Client: What is the target, and where is the site?

Consultant: It is a putative quinol monooxygenase from Flavobacterium, possibly just one domain. The site spans a helical stretch and a nearby strand.

Client: The target sequence is: MITVTGTFTVKKNKIEEFQTGTLELQNASLNTDKGCIEYKFHQQQDAPENFFVYEIWDEMASLELHGASQHFNKFSKLLEGNLDKELDIRIYNTI

My starting nanobody is: DVQLQASGGGSVQAGGSLRLSCVASQNIDDNWVLGWYRQVPGSQRERVALILEWAILYAGSVEGRFTISRDNAKNSIYLQMNNLKPEDSAVYYCRAVKDEIYWGQGTQVTVSS

Predicted complex (target, then binder):
């Protein structure tokens, strides 16, 4: 199993759009992506422009197929031009 | 069905450089997940580098030394390997993912001390 974490900061005028877009991506990933065990977005309590995602996948191949999916590509379009900081994505082997 | 042809392997002394190439038999675009893996005999294939639409990820052991890139017009994936170490010796495989997972045949890289 693998764990993926991601952090990103959106422009403040885009917070509501990202609240909707992250929930759409979360639901599509859980409902349609083979091997998706966990997929959950979070916002920082005192800085809602800061988003965190926690994902668990059964294997690396499942994550790669997710990255090529239509719902992931839709979310990638939302990211374009709307981030204040660089994305930080990390992949871990689950012990 | 997509076929991937890897090339550019060879023998080099430690500290040297090599550039691996992988050509796809079909058009690739930004929606494809592309990567390089490597395998030492008796071990599982390990991820070296991935390109996703929004990020490039490297194995910690190669970060700062290797650069993955793509040229969609040439249907090609590249791995520039600088400051090579004996530990980098392996068979290198390119990988492309869209609807299915496709592997290249592999190209041998041998780094001598």
């Amino acid at each position: 199993m693998i764990t993926v974490t991601g952090t990103f900061t959106v422009k403040k005028n885009k917070i509501e759009e990202f609240q909707t877009g992250t929930l759409e991506l979360q639901n599509a990933s859980l409902n349609t992506d083979k091997g998706c065990i966990e997929y959950k977005f979070h916002q920082q309590q005192d800085a809602p422009e800061n988003f965190f995602v926690y994902e668990i996948w059964d294997e690396m191949a499942s994550l790669e197929l997710h990255g090529a999916s239509q719902h992931f590509n839709k979310f990638s379009k939302l990211l374009e031009g709307n981030l204040d900081k660089e994305l930080d994505i990390r992949i871990y082997n689950t012990i | 069905d997509v076929q991937l042809q890897a090339s550019g392997g060879g023998s080099v002394q430690a500290g040297g450089s090599l550039r691996l190439s992988c050509v796809a038999s079909q058009n690739i675009d930004d929606n494809w997940v592309l990567g390089w893996y490597r395998q030492v005999p008796g071990s599982q294939r390990e991820r070296v580098a991935l390109i996703l639409e929004w990020a490039i990820l490297y194995a910690g052991s190669v970060e700062g030394r290797f650069t993955i890139s793509r040229d969609n017009a040439k249907n090609s994936i590249y791995l520039q390997m600088n400051n090579l170490k004996p530990e980098d010796s392996a068979v290198y495989y390119c990988r492309a993912v869209k609807d299915e997972i496709y592997w290249g045949q592999g190209t041998q890289v041998t780094v001598s001390s």

Consultant: Numbering runs sequentially along each chain, without an antibody scheme. All structures and changes in binding here are computed, and none is confirmed by experiment.

Client: Round one is N31I in the binder's CDR1, where asparagine hydrogen-bonds to the target's N73.

Consultant: The modelled interface is essentially unchanged, so the baseline, our best design so far, stays. Isoleucine rests against the target's A68 and N73, perhaps offsetting the lost bond.

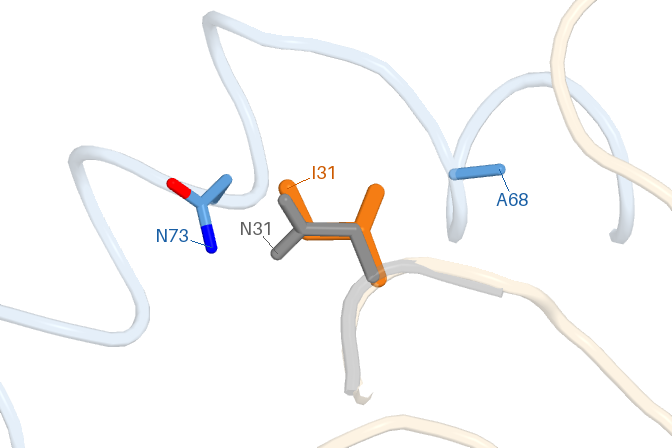
N31I beside the target's A68 and N73, with the old side chain gray, the new one orange and target residues blue. Dashes in these pictures mark polar contacts in a single prediction; only those that persist from model to model count as bonds in the text.

Client: What about R95W in CDR3? Arginine forms a salt bridge with the target's E64.

Consultant: The calculation disfavors it and yields no reliable pose. Tryptophan cannot supply the positive charge, a likely cause.

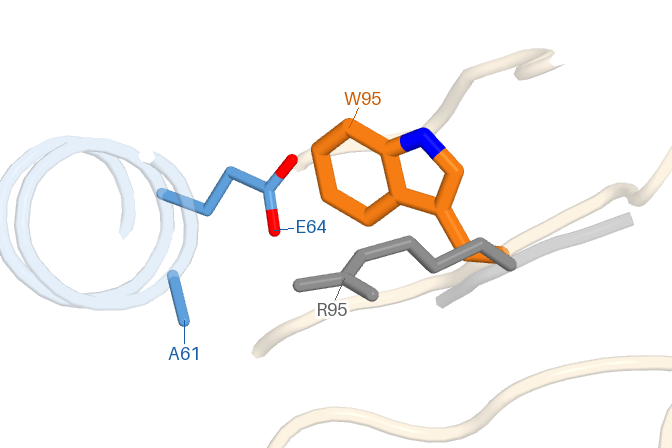
R95W with the target's A61 and E64.

Client: And L57P in CDR2, where leucine lies against the target's I89 and I91?

Consultant: The modelled interface improves, making this the baseline. Proline keeps the I91 contact, while the binder's A55 reaches I89. A stiffer backbone may position the loop against the strand.

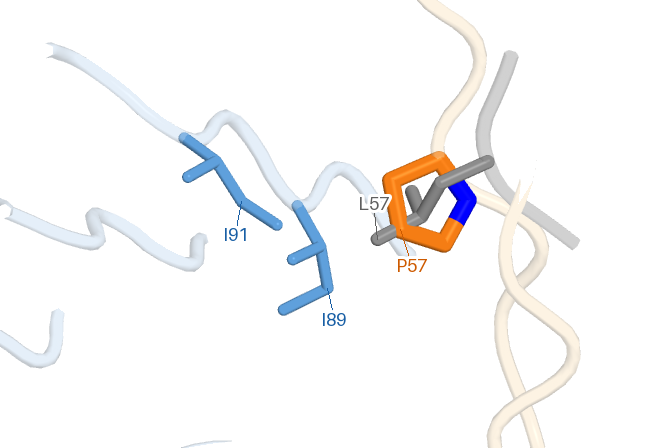
L57P with the target's I89 and I91.

Client: Next is V33P in CDR1. Valine sits against the target's E64, G67 and A68.

Consultant: It is strongly disfavored by the calculation, with no trustworthy placement. Proline may distort a close fit against the helix.

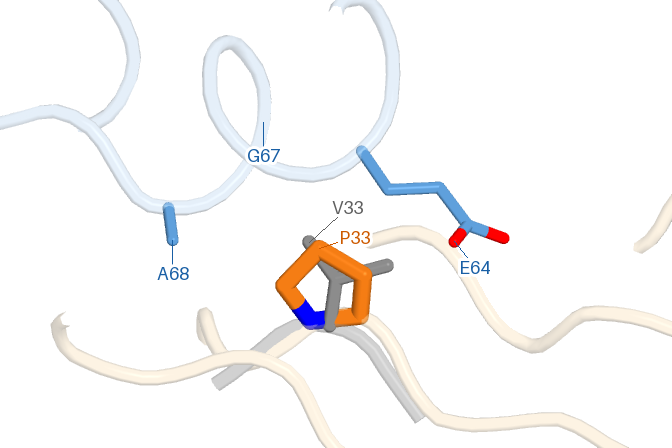
V33P with the target's E64, G67 and A68.

Client: How does W54G fare? This CDR2 tryptophan contacts the target's F72, L79, L87 and I89, and hydrogen-bonds to S76.

Consultant: The calculation favors it, and it joins the baseline. Glycine only grazes L87, but the binder's L52 now meets I89 and its A55 meets L87. Removing the bulky ring may let these neighbors settle in.

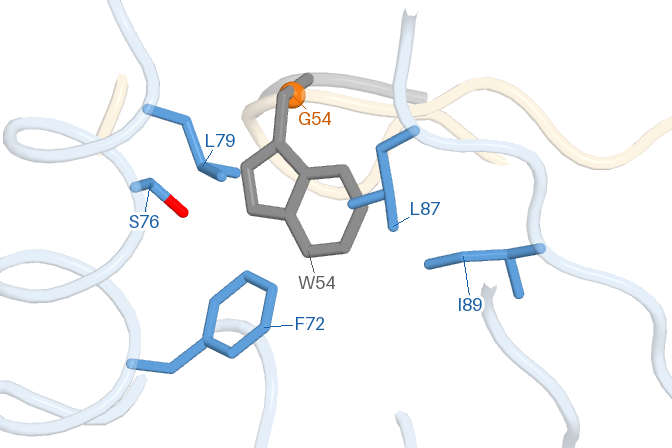
W54G with the target's F72, S76, L79, L87 and I89.

Client: What of K98Y in CDR3, where lysine just brushes the target's L65, A68 and N73?

Consultant: The modelled interface deteriorates. Tyrosine still skims L65 and A68 but misses N73. Lysine's charge or flexibility may matter, though such faint contacts explain little.

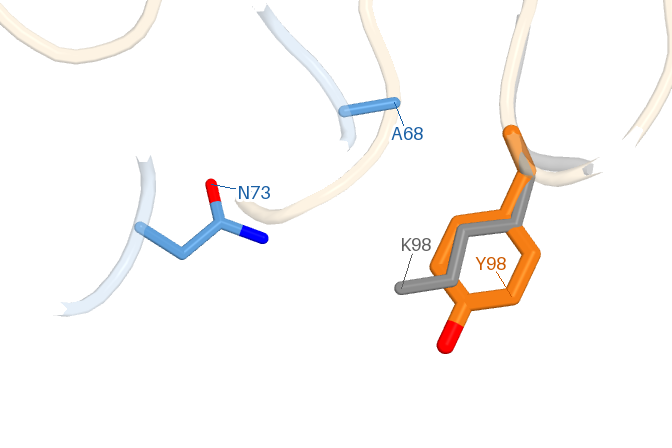
K98Y with the target's A68 and N73.

Client: Take L50M in CDR2. Leucine leans on the target's E64.

Consultant: This is disfavored by the calculation. Methionine makes only glancing contact with E64 and I91, although the binder's L52 gains the target's G67. Leucine's branched shape probably fits better.

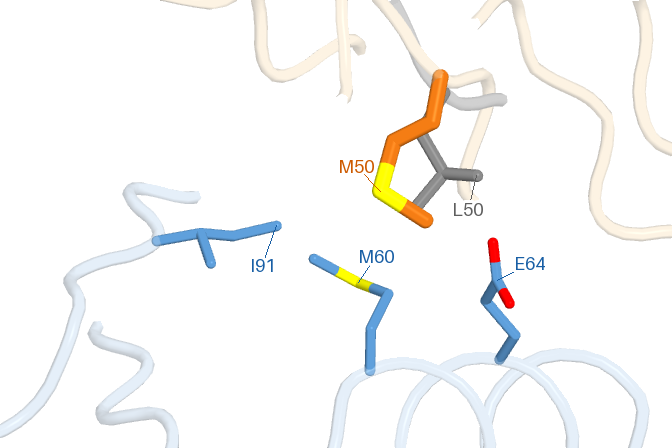
L50M with the target's M60, E64 and I91.

Client: Suppose R95Y replaces the arginine paired with the target's E64?

Consultant: The modelled interface deteriorates sharply, leaving no dependable pose. Both aromatic replacements remove the salt bridge, suggesting that it anchors the binder, though ring bulk could also contribute.

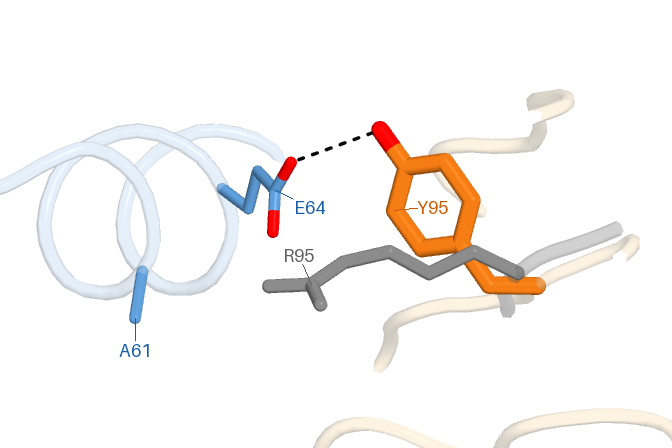
R95Y with the target's A61 and E64.

Client: And N31Y, at the asparagine bonded to the target's N73?

Consultant: The calculation disfavors it. Tyrosine contacts the target's N73 and K77 without that hydrogen bond. Isoleucine loses the bond at no evident cost, so the ring's size or placement is the likelier problem.

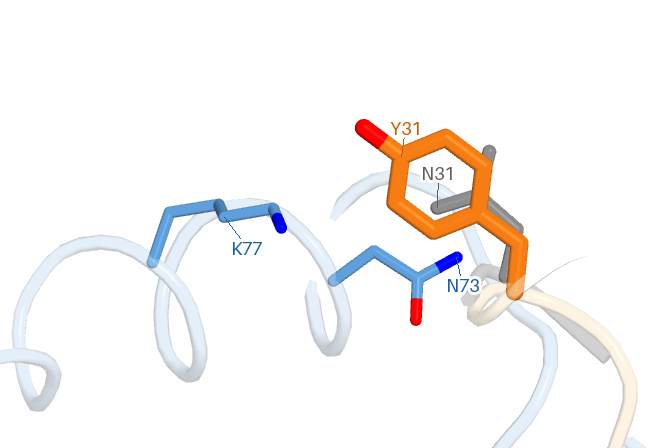
N31Y with the target's N73 and K77.

Client: P57L restores leucine, now with G54 present. Proline currently touches the target's I89 and I91.

Consultant: That is heavily disfavored by the calculation. Leucine retains only I91. The binder's R47 gains the target's M60, but its L50, L52 and E53 lose their packing against E64, I89 and S76 respectively. Proline seems to organize the whole loop.

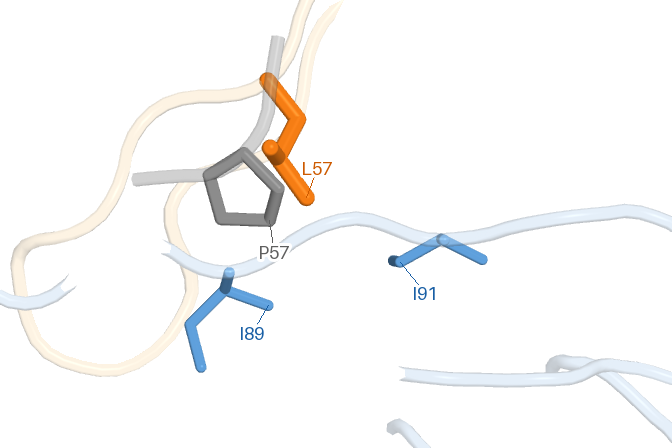
P57L with the target's I89 and I91.

Client: What does V33F do, where valine meets the target's E64, G67 and A68?

Consultant: The modelled interface deteriorates greatly, and no convincing pose emerges. Together with the proline result, this suggests a tight spot suited to valine's size and backbone geometry.

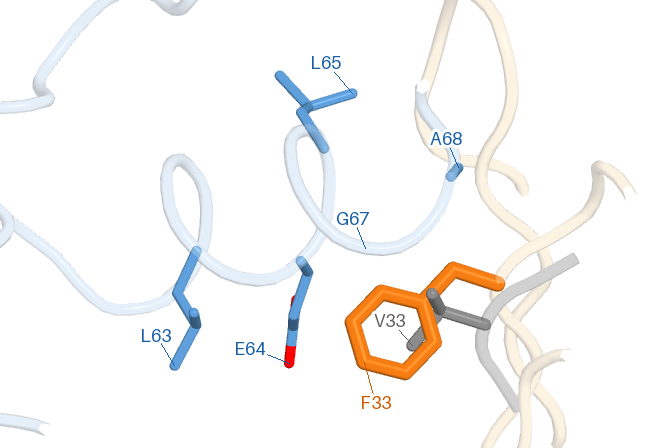
V33F with the target's L63, E64, L65, G67 and A68.

Client: Now K98I, replacing the lysine that lightly touches the target's L65, A68 and N73.

Consultant: The calculation strongly disfavors it. Like tyrosine, isoleucine grazes L65 and A68 and drops both the charge and the N73 contact. The contacts do not explain so large a penalty.

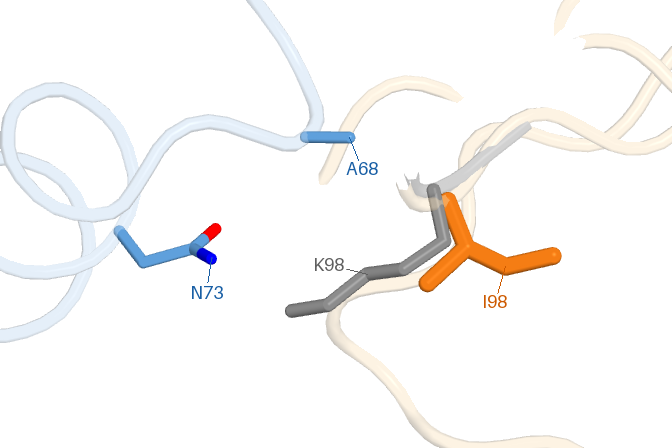
K98I with the target's A68 and N73.

Client: How about E53Q in CDR2? Glutamate lies against the target's S76, bonds to it through its own backbone, and sits near the target's E80.

Consultant: The modelled interface improves, and the mutation enters the baseline. Glutamine hydrogen-bonds to the target's S76 and G67 backbone and nestles against F72 and N73. The neutral amide probably relieves repulsion from E80 while adding a hydrogen-bond donor.

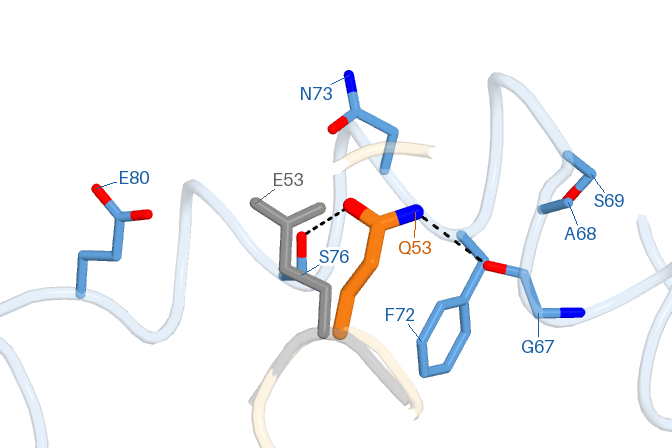
E53Q with the target's G67, F72, N73, S76 and E80.

Client: Consider V97N in CDR3, where valine contacts the target's E64 and L65.

Consultant: The modelled interface deteriorates markedly, with no credible pose. A polar amide is probably a poor partner for L65 and the carbon portion of E64.

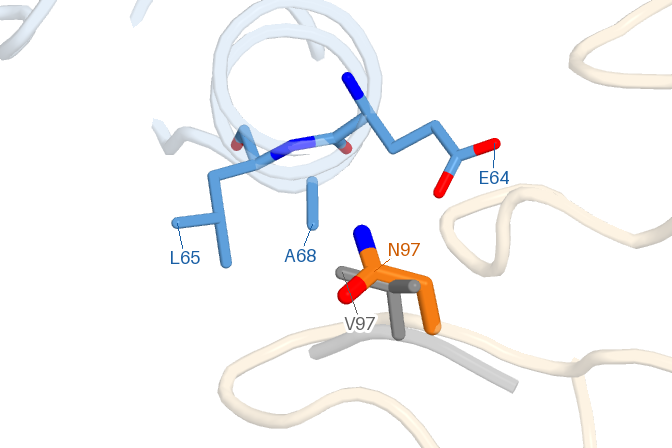
V97N with the target's E64, L65 and A68.

Client: What about Q53M? Glutamine bonds to the target's G67 and S76 and touches F72 and N73.

Consultant: It is disfavored by the calculation. Methionine contacts G67, F72 and I89 without those bonds, and the binder's L52 trades I89 for the target's L63. Removing the charge appears insufficient, and the amide's bonds probably matter too.

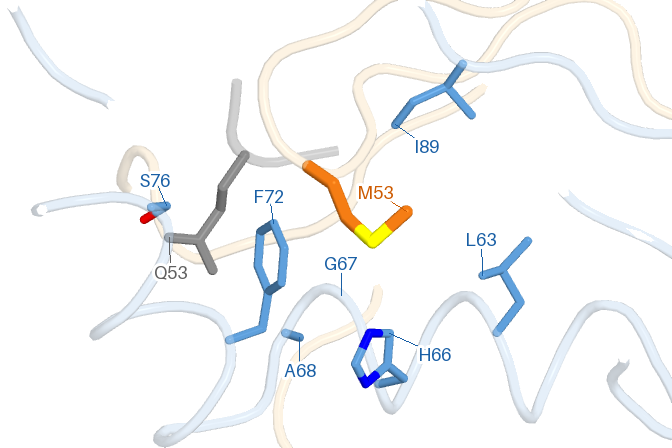
Q53M with the target's G67, F72, S76 and I89.

Client: And L52V in CDR2, where leucine rests on the target's I89?

Consultant: The modelled interface deteriorates. Valine touches the target's F72 instead, perhaps being too short to reach the strand.

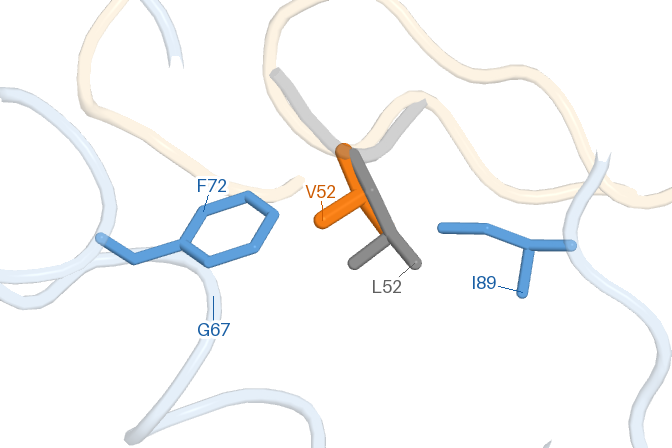
L52V with the target's G67, F72 and I89.

Client: How does L50F fare, replacing the leucine against the target's E64?

Consultant: The calculation disfavors it. Phenylalanine shifts to the target's M60 and I91. The binder's L52 gains F72, and its Q53 swaps the bond to G67 for one to N73. As with methionine, weaker contact with E64 may be the cost.

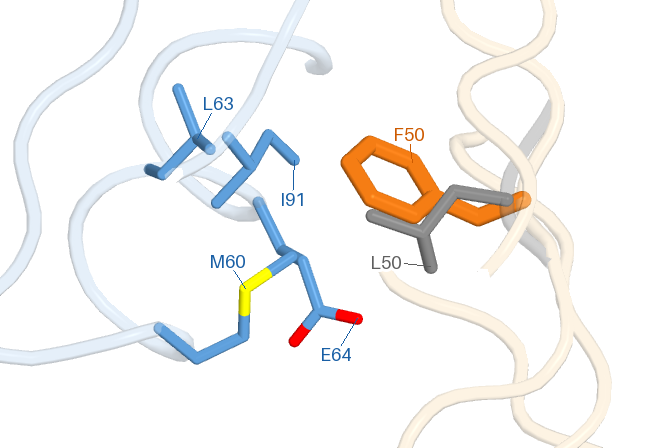
L50F with the target's M60, L63, E64 and I91.

Client: Which design comes out best?

Consultant: The one carrying E53Q, W54G and L57P. The calculation greatly favors it over the start, though its interface is predicted with only moderate confidence.

Its sequence is: DVQLQASGGGSVQAGGSLRLSCVASQNIDDNWVLGWYRQVPGSQRERVALILQGAIPYAGSVEGRFTISRDNAKNSIYLQMNNLKPEDSAVYYCRAVKDEIYWGQGTQVTVSS

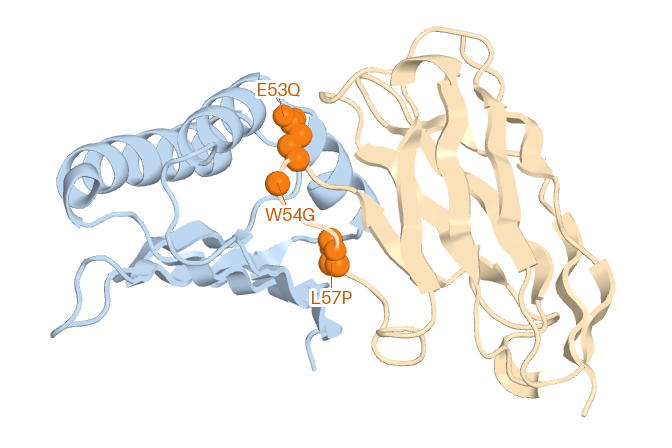
The final complex, with the target pale blue, the binder pale orange and the side chains changed from the start as orange spheres.

Client: So what does this target want from a binder?

Consultant: The predictions favor surrounding the target's E64 with a salt bridge from R95, a hydrogen bond from framework Y37, and compact nonpolar contacts from V33, L50 and V97. In CDR2, they favor a neutral amide at 53, glycine at 54 and proline at 57, with L52, A55 and P57 covering the target's L87, I89 and I91. The binder's R47, E63 and I101 also meet the target's I91, R90 and A61 respectively, but remain untested, as do Y37 and A55.

The predictions argue against aromatics at binder positions 31, 33, 50, 54, 95 and 98, proline at 33, a shorter side chain at 52, a polar one at 97, and negative charge near the target's E80. They also favor keeping the binder's K98, despite its faint contacts.